# A minibinder against a bacterial DUF3127 domain-containing protein

The starting design is a helical minibinder of 74 residues that sits against the strands and an adjoining loop of a bacterial DUF3127 domain-containing protein. All structures and binding outcomes here are computed, not measured.

Target: MFKISGILKVKNDTVQVSEKFSKREFVLTDNASMYPQDIMFQLTQDKCSLIDGFNMQDQIEVSFNLRGREWTSPQGEVKYFNTLEAWRIEKVGTPSMGGGIPSGGPTAMSLDPIATPSASTAPSDDDDLPF

Starting design: SFVERIIYILINLLASAALNGDYRRASYYAYRGFRLVKRYGASERLRRLLISQLEFAYFIFGDDEFEKYAKELQ

Predicted complex (target, then binder):
Amino acid sequence: MFKISGILKVKNDTVQVSEKFSKREFVLTDNASMYPQDIMFQLTQDKCSLIDGFNMQDQIEVSFNLRGREWTSPQGEVKYFNTLEAWRIEKVGTPSMGGGIPSGGPTAMSLDPIATPSASTAPSDDDDLPF
Amino acid sequence: SFVERIIYILINLLASAALNGDYRRASYYAYRGFRLVKRYGASERLRRLLISQLEFAYFIFGDDEFEKYAKELQ
């Protein structure tokens, strides 16, 4: 279990990757040291709404899982991709315990089988969203 | 060979589309590369390359079709 606190710097729209999978990204600035770190997190599925109650510049605490995969390019270059998957967000110093996180189940890590181009279109489920 | 050059180009286009999050293009290039390898064959190196990028596209997009193509090429 990992946690980090920081300032909400960017809140992107939810993107509907496929009929069954949605994703949302946000960026937190951790400025606990002299070198601020802008750290991107993702929310998936029903967790995409976790950031709705927060505004840019809020001080928040994020609970997250670390996910990763090795990738080898067609030219043989090896790279590693990490993602930080958030599953709980709280405002720092606020008694948010009354509610806890509204989401239902754990999010699978990933990737999820979705993204099928034959299915629906995603954009109309939000106003502007994701896509 | 000419077909193998096309397959290699499609592999690179698939990788680039996946890196950019471009699902529509990734899906198209994956299908085309898969069909060419199934119809004409490819060197073991090209086959493994395509499988690897299909698995990466599956990691990025979560669409089972990428994984299905990868398994059928093994």

On binder helix 1, Ile11, Asn12 and Ala15 gather around target Pro74, and Asn12 hydrogen-bonds to target Gln75. Binder Leu19, in a loop, and Phe56, on helix 3, cover target Trp71 and Phe81, with binder Gln53 and Phe59 alongside. Each design is built on the best so far, called the reference.

## Along the target's strands

The first design swaps binder Ala15 to Trp and Gln53 to Met. Both old residues touch target Pro74, and Gln53 hydrogen-bonds to target Trp71 and the Thr72 backbone. Predicted binding is about flat, so the reference stays. No reliable pose emerges to explain the result.

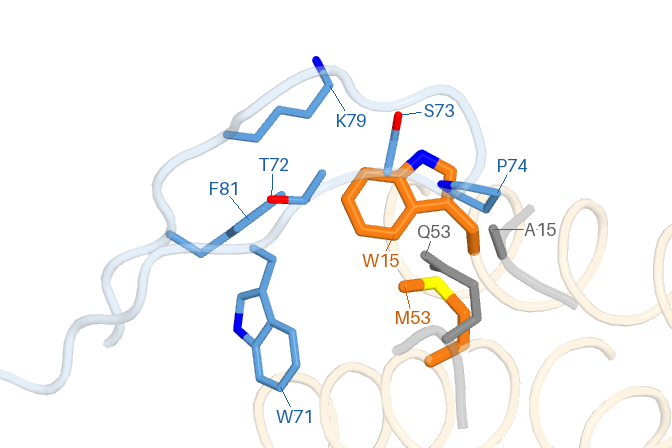
Ala15 to Trp and Gln53 to Met near target Trp71 and Pro74, with old side chains gray, new ones orange and target residues blue. In every panel, a dashed line is a polar contact in that particular model; the description keeps to bonds found in a majority of the models.

Binder Ile60, which has no steady target contact, goes to Trp. In silico, affinity is on par with the reference, and the swap is dropped. The binder shifts and Trp60 meets target Phe81 and Thr83, so added contact alone seems insufficient.

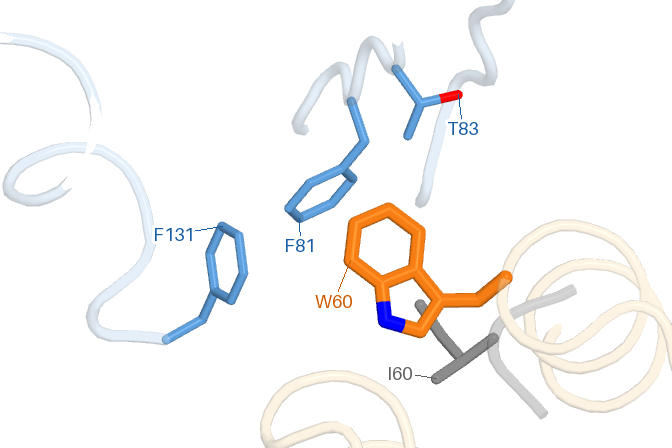
Ile60 to Trp beside target Phe81 and Thr83.

Binder Phe59, resting on target Arg69 and Phe81, goes to Trp. This design is predicted to outbind the reference by a wide margin and replaces it. Trp59 keeps both partners and adds target Arg67 and Gly68, while a shifted pose brings binder Tyr23 onto target Ser18. The larger ring probably suits the strand surface left exposed by glycine's lack of a side chain.

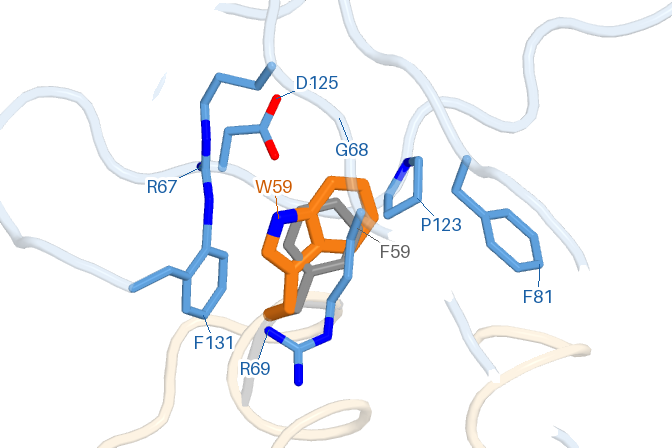
Phe59 to Trp at target Arg67, Gly68, Arg69 and Phe81, with the old binder overlaid on the new pose.

## Helix 3 opposite target Arg69 to Pro74

Binder Leu49, which grazes target Pro74, goes to Tyr. The computed verdict is strongly unfavorable. Tyr49 only skims target Thr72 to Pro74, while binder Ile11 and Gln53 leave Pro74 and binder Asn12 loses its hydrogen bond. The bulkier ring may push the binder off this loop.

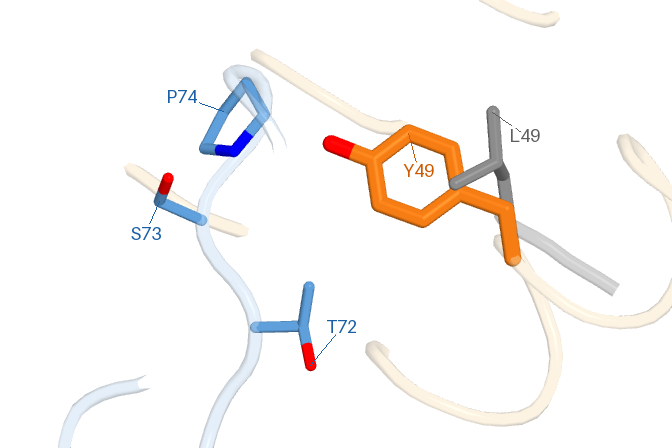
Leu49 to Tyr near target Thr72, Ser73 and Pro74.

Binder Gln53, hydrogen-bonded to target Trp71 and Thr72, goes to Tyr, and binder Asp63, against target Ser18, goes to Thr. Modelled in complex, this seems a far weaker binder. Its placement is too uncertain to interpret, and neither swap can be singled out.

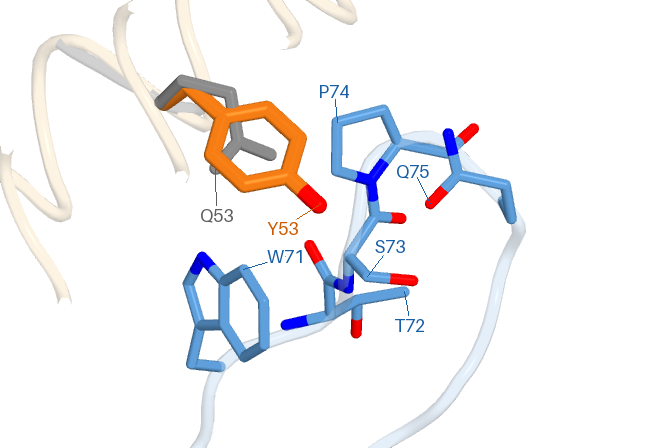
Gln53 to Tyr near target Trp71 to Gln75, with the variant overlaid on the earlier pose.

Binder Glu55, salt-bridged to target Arg69, goes to Trp. Predicted binding is roughly level, and the reference stands. Trp55 only brushes Arg69, but in the shifted pose binder Asp63 hydrogen-bonds to target Ser18, perhaps offsetting the lost bridge.

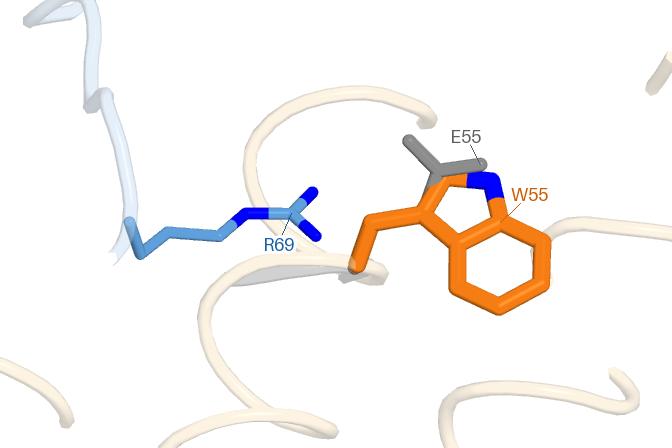
Glu55 to Trp beside target Arg69.

Binder Phe56, lying on target Trp71 and Phe81, goes to Gln. Computed affinity declines sharply from the reference. Gln56 keeps Trp71 and hydrogen-bonds to target Arg69, but gives up Phe81. A polar bond appears to be a poor trade for a ring covering both aromatics.

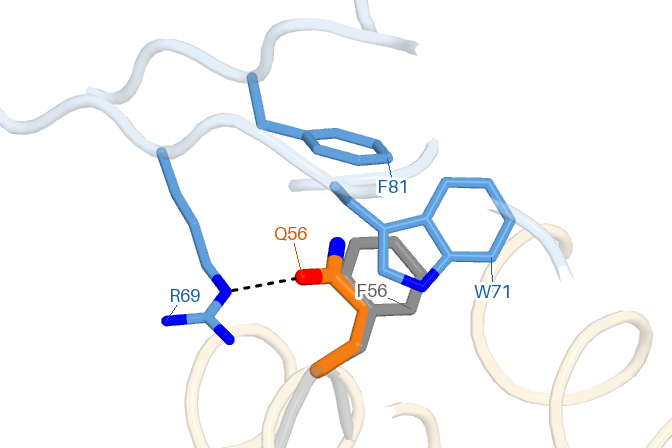
Phe56 to Gln at target Arg69, Trp71 and Phe81, with the old binder overlaid on the new pose.

Binder Ser52 and Gln53 both go to Thr. The serine grazes target Thr72, and the glutamine bonds to target Trp71 and Thr72. The design is predicted to underperform the reference. Both threonines make only faint contact, and although the binder resettles with new packing elsewhere, Thr53 is probably too short to supply glutamine's hydrogen bonds.

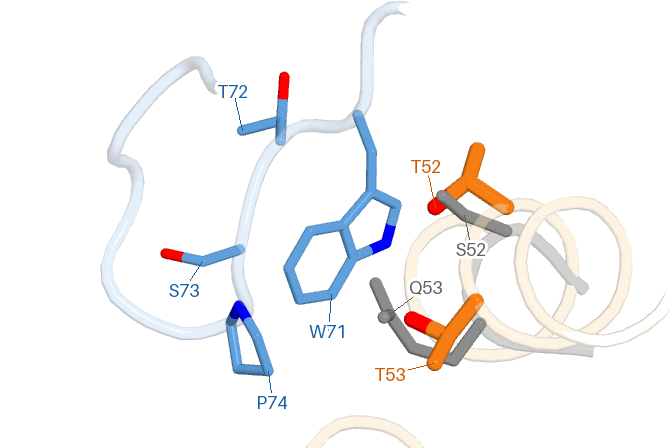
Ser52 to Thr and Gln53 to Thr near target Trp71 to Pro74.

## The binder's loops

Binder Gly62, in marginal contact with target Phe21 and Phe131, goes to Arg. The computed verdict is favorable, and this becomes the reference. Arg62 lies against target Phe21 and Arg67 and forms a salt bridge with target Glu85. These gains likely outweigh repulsion from Arg67.

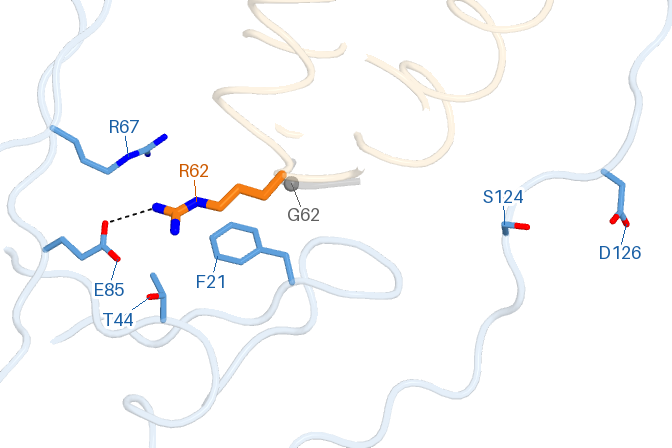
Gly62 to Arg among target Phe21, Arg67 and Glu85.

Binder Leu19, covering target Trp71 and Phe81, goes to Ala. As modelled, the design seems weaker than the reference. Ala19 hardly reaches either ring, and binder Glu55 loses its salt bridge as the pose moves. A methyl group is probably too small for this patch.

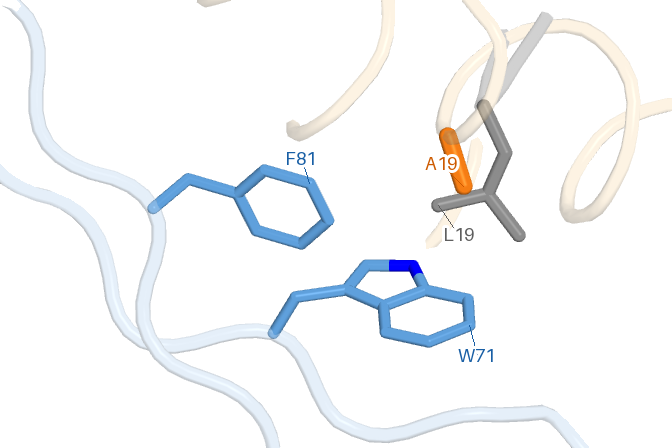
Leu19 to Ala beside target Trp71 and Phe81.

Binder Leu19, on those same rings, goes to Pro, while binder Gly21, without a steady partner, goes to Glu. Predicted binding is up, and both swaps enter the reference. Pro19 holds both rings, and Glu21 forms a salt bridge with target Lys23 despite nearby target Glu25. A stiffer loop, the charge pair or both may be responsible.

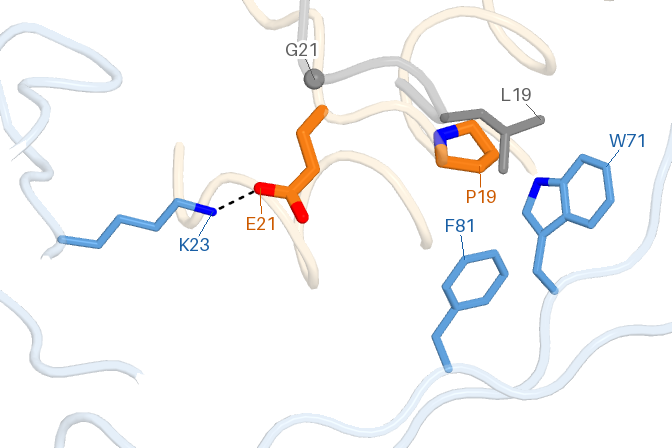
Leu19 to Pro and Gly21 to Glu at target Lys23, Trp71 and Phe81.

## Target Gln75 and the aromatic patch

Binder Tyr8, hydrogen-bonded to target Gln75, goes to Glu, and binder Trp59, spanning target Arg67 to Arg69 and Phe81, goes to Phe. In silico, affinity falls far below the reference. Glu8 finds no stable partner and Phe59 misses Phe81, so either loss could contribute.

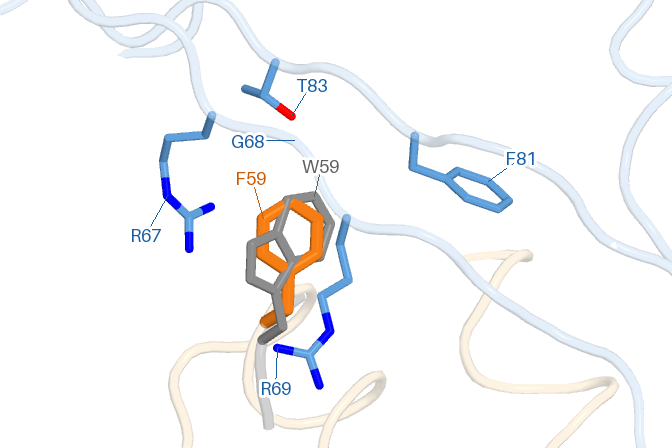
Trp59 to Phe near target Arg67 to Arg69, Phe81 and Thr83.

Binder Tyr8 goes to His and Gln53 to Met. The tyrosine hydrogen-bonds to target Gln75, and the glutamine to target Trp71 and Thr72. This design is predicted to trail the reference badly. Those bonds vanish and binder Pro19 leaves its aromatic partners. Met53 packing against target Trp71, Ser73 and Pro74 apparently cannot compensate.

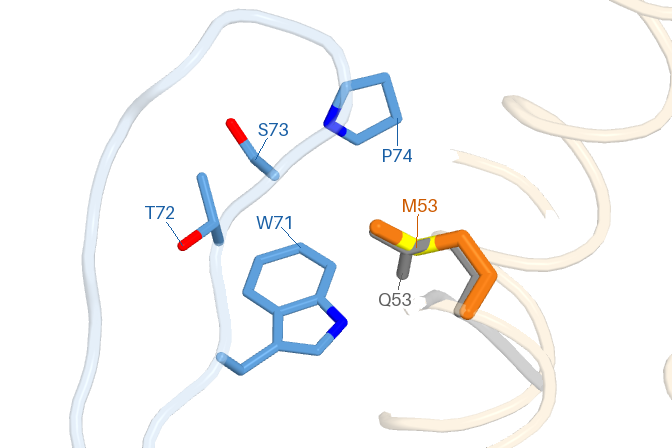
Gln53 to Met beside target Trp71 to Pro74.

Binder Trp59, across target Arg67 to Arg69 and Phe81, now goes to Phe alone. The computed verdict is unfavorable. Phe59 retains a backbone hydrogen bond to Arg67 and the neighboring packing but loses Phe81, suggesting that ring size matters. The steeper drop when Tyr8 to Glu is included implies that swap has its own cost.

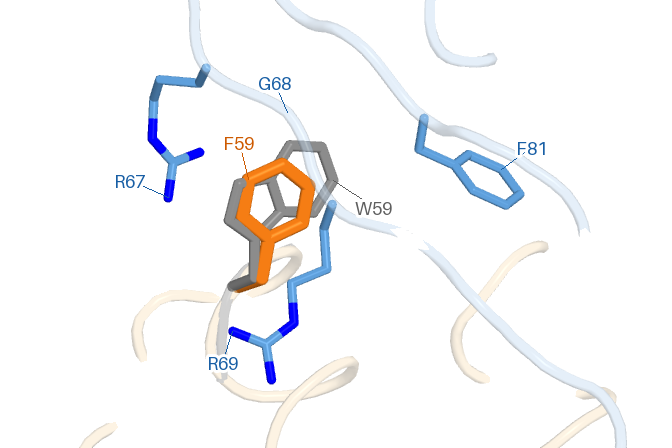
Trp59 to Phe at target Arg67 to Arg69 and Phe81, with the old binder overlaid on the new pose.

Binder Phe56, now against target Arg69, Trp71 and Phe81, goes to Ile. The modelled design seems much weaker than the reference. Like glutamine, isoleucine loses Phe81, and binder Arg62 also slips off target Arg67. Hydrophobicity without the ring's reach appears inadequate.

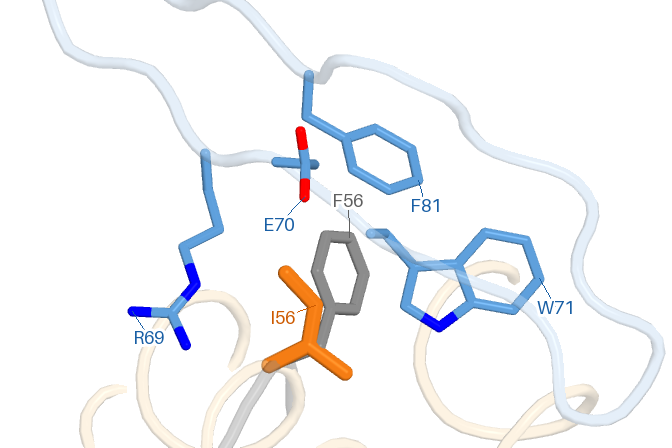
Phe56 to Ile near target Arg69, Trp71 and Phe81.

Binder Asn12, which touches target Pro74 and hydrogen-bonds to target Gln75, goes to Tyr. Predicted binding is down from the reference. Tyr12 leans on Gln75 without the bond, and both it and binder Leu49 lose Pro74. The small amide likely fits this loop better.

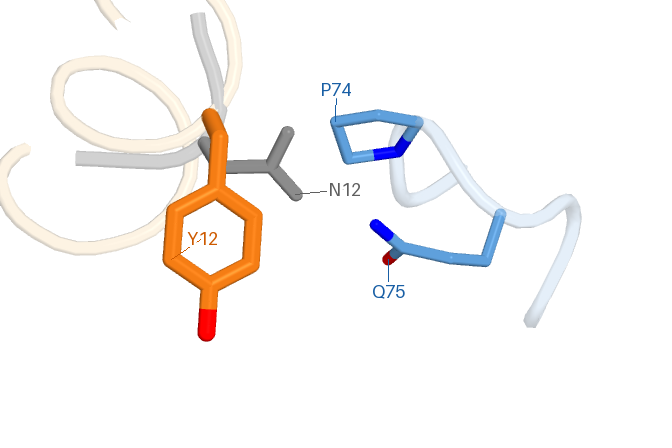
Asn12 to Tyr beside target Pro74 and Gln75.

Binder Pro19, seated on target Trp71 and Phe81, goes to Met. Computed affinity declines relative to the reference. Met19 touches both rings, so its own contacts do not explain the drop. A looser loop may matter, as may the loss of binder Tyr8's bond to target Gln75.

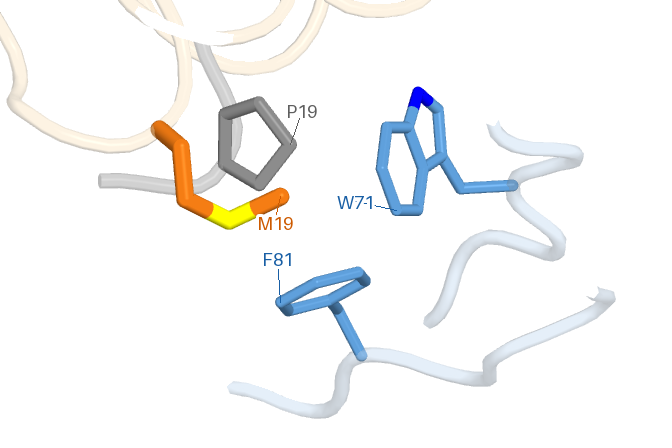
Pro19 to Met beside target Trp71 and Phe81.

## The whole interface

The best design carries Leu19 to Pro, Gly21 to Glu, Phe59 to Trp and Gly62 to Arg. It is predicted to bind far better than the start, with a confidently modelled interface.

Final design: SFVERIIYILINLLASAAPNEDYRRASYYAYRGFRLVKRYGASERLRRLLISQLEFAYWIFRDDEFEKYAKELQ

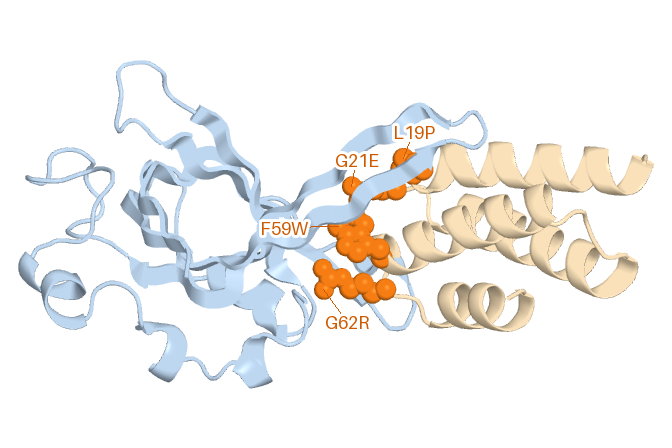
The final complex, with the target pale blue, the binder pale orange and side chains that differ from the start as orange spheres.

The predictions favor a binder that covers target Trp71 and Phe81, using Phe at position 56 and Pro at 19, with Trp at 59 reaching from Phe81 to target Arg67. At the edges, they favor binder Arg62 opposite target Glu85 and, tested only together with Pro19, binder Glu21 opposite target Lys23.

They also favor keeping hydrogen-bonding side chains at binder Tyr8, Asn12 and Gln53, although only Asn12 is tested alone. The swaps to avoid are Tyr at binder positions 12 and 49, Ala or Met at 19, and any at 56 or 59 that gives up target Phe81.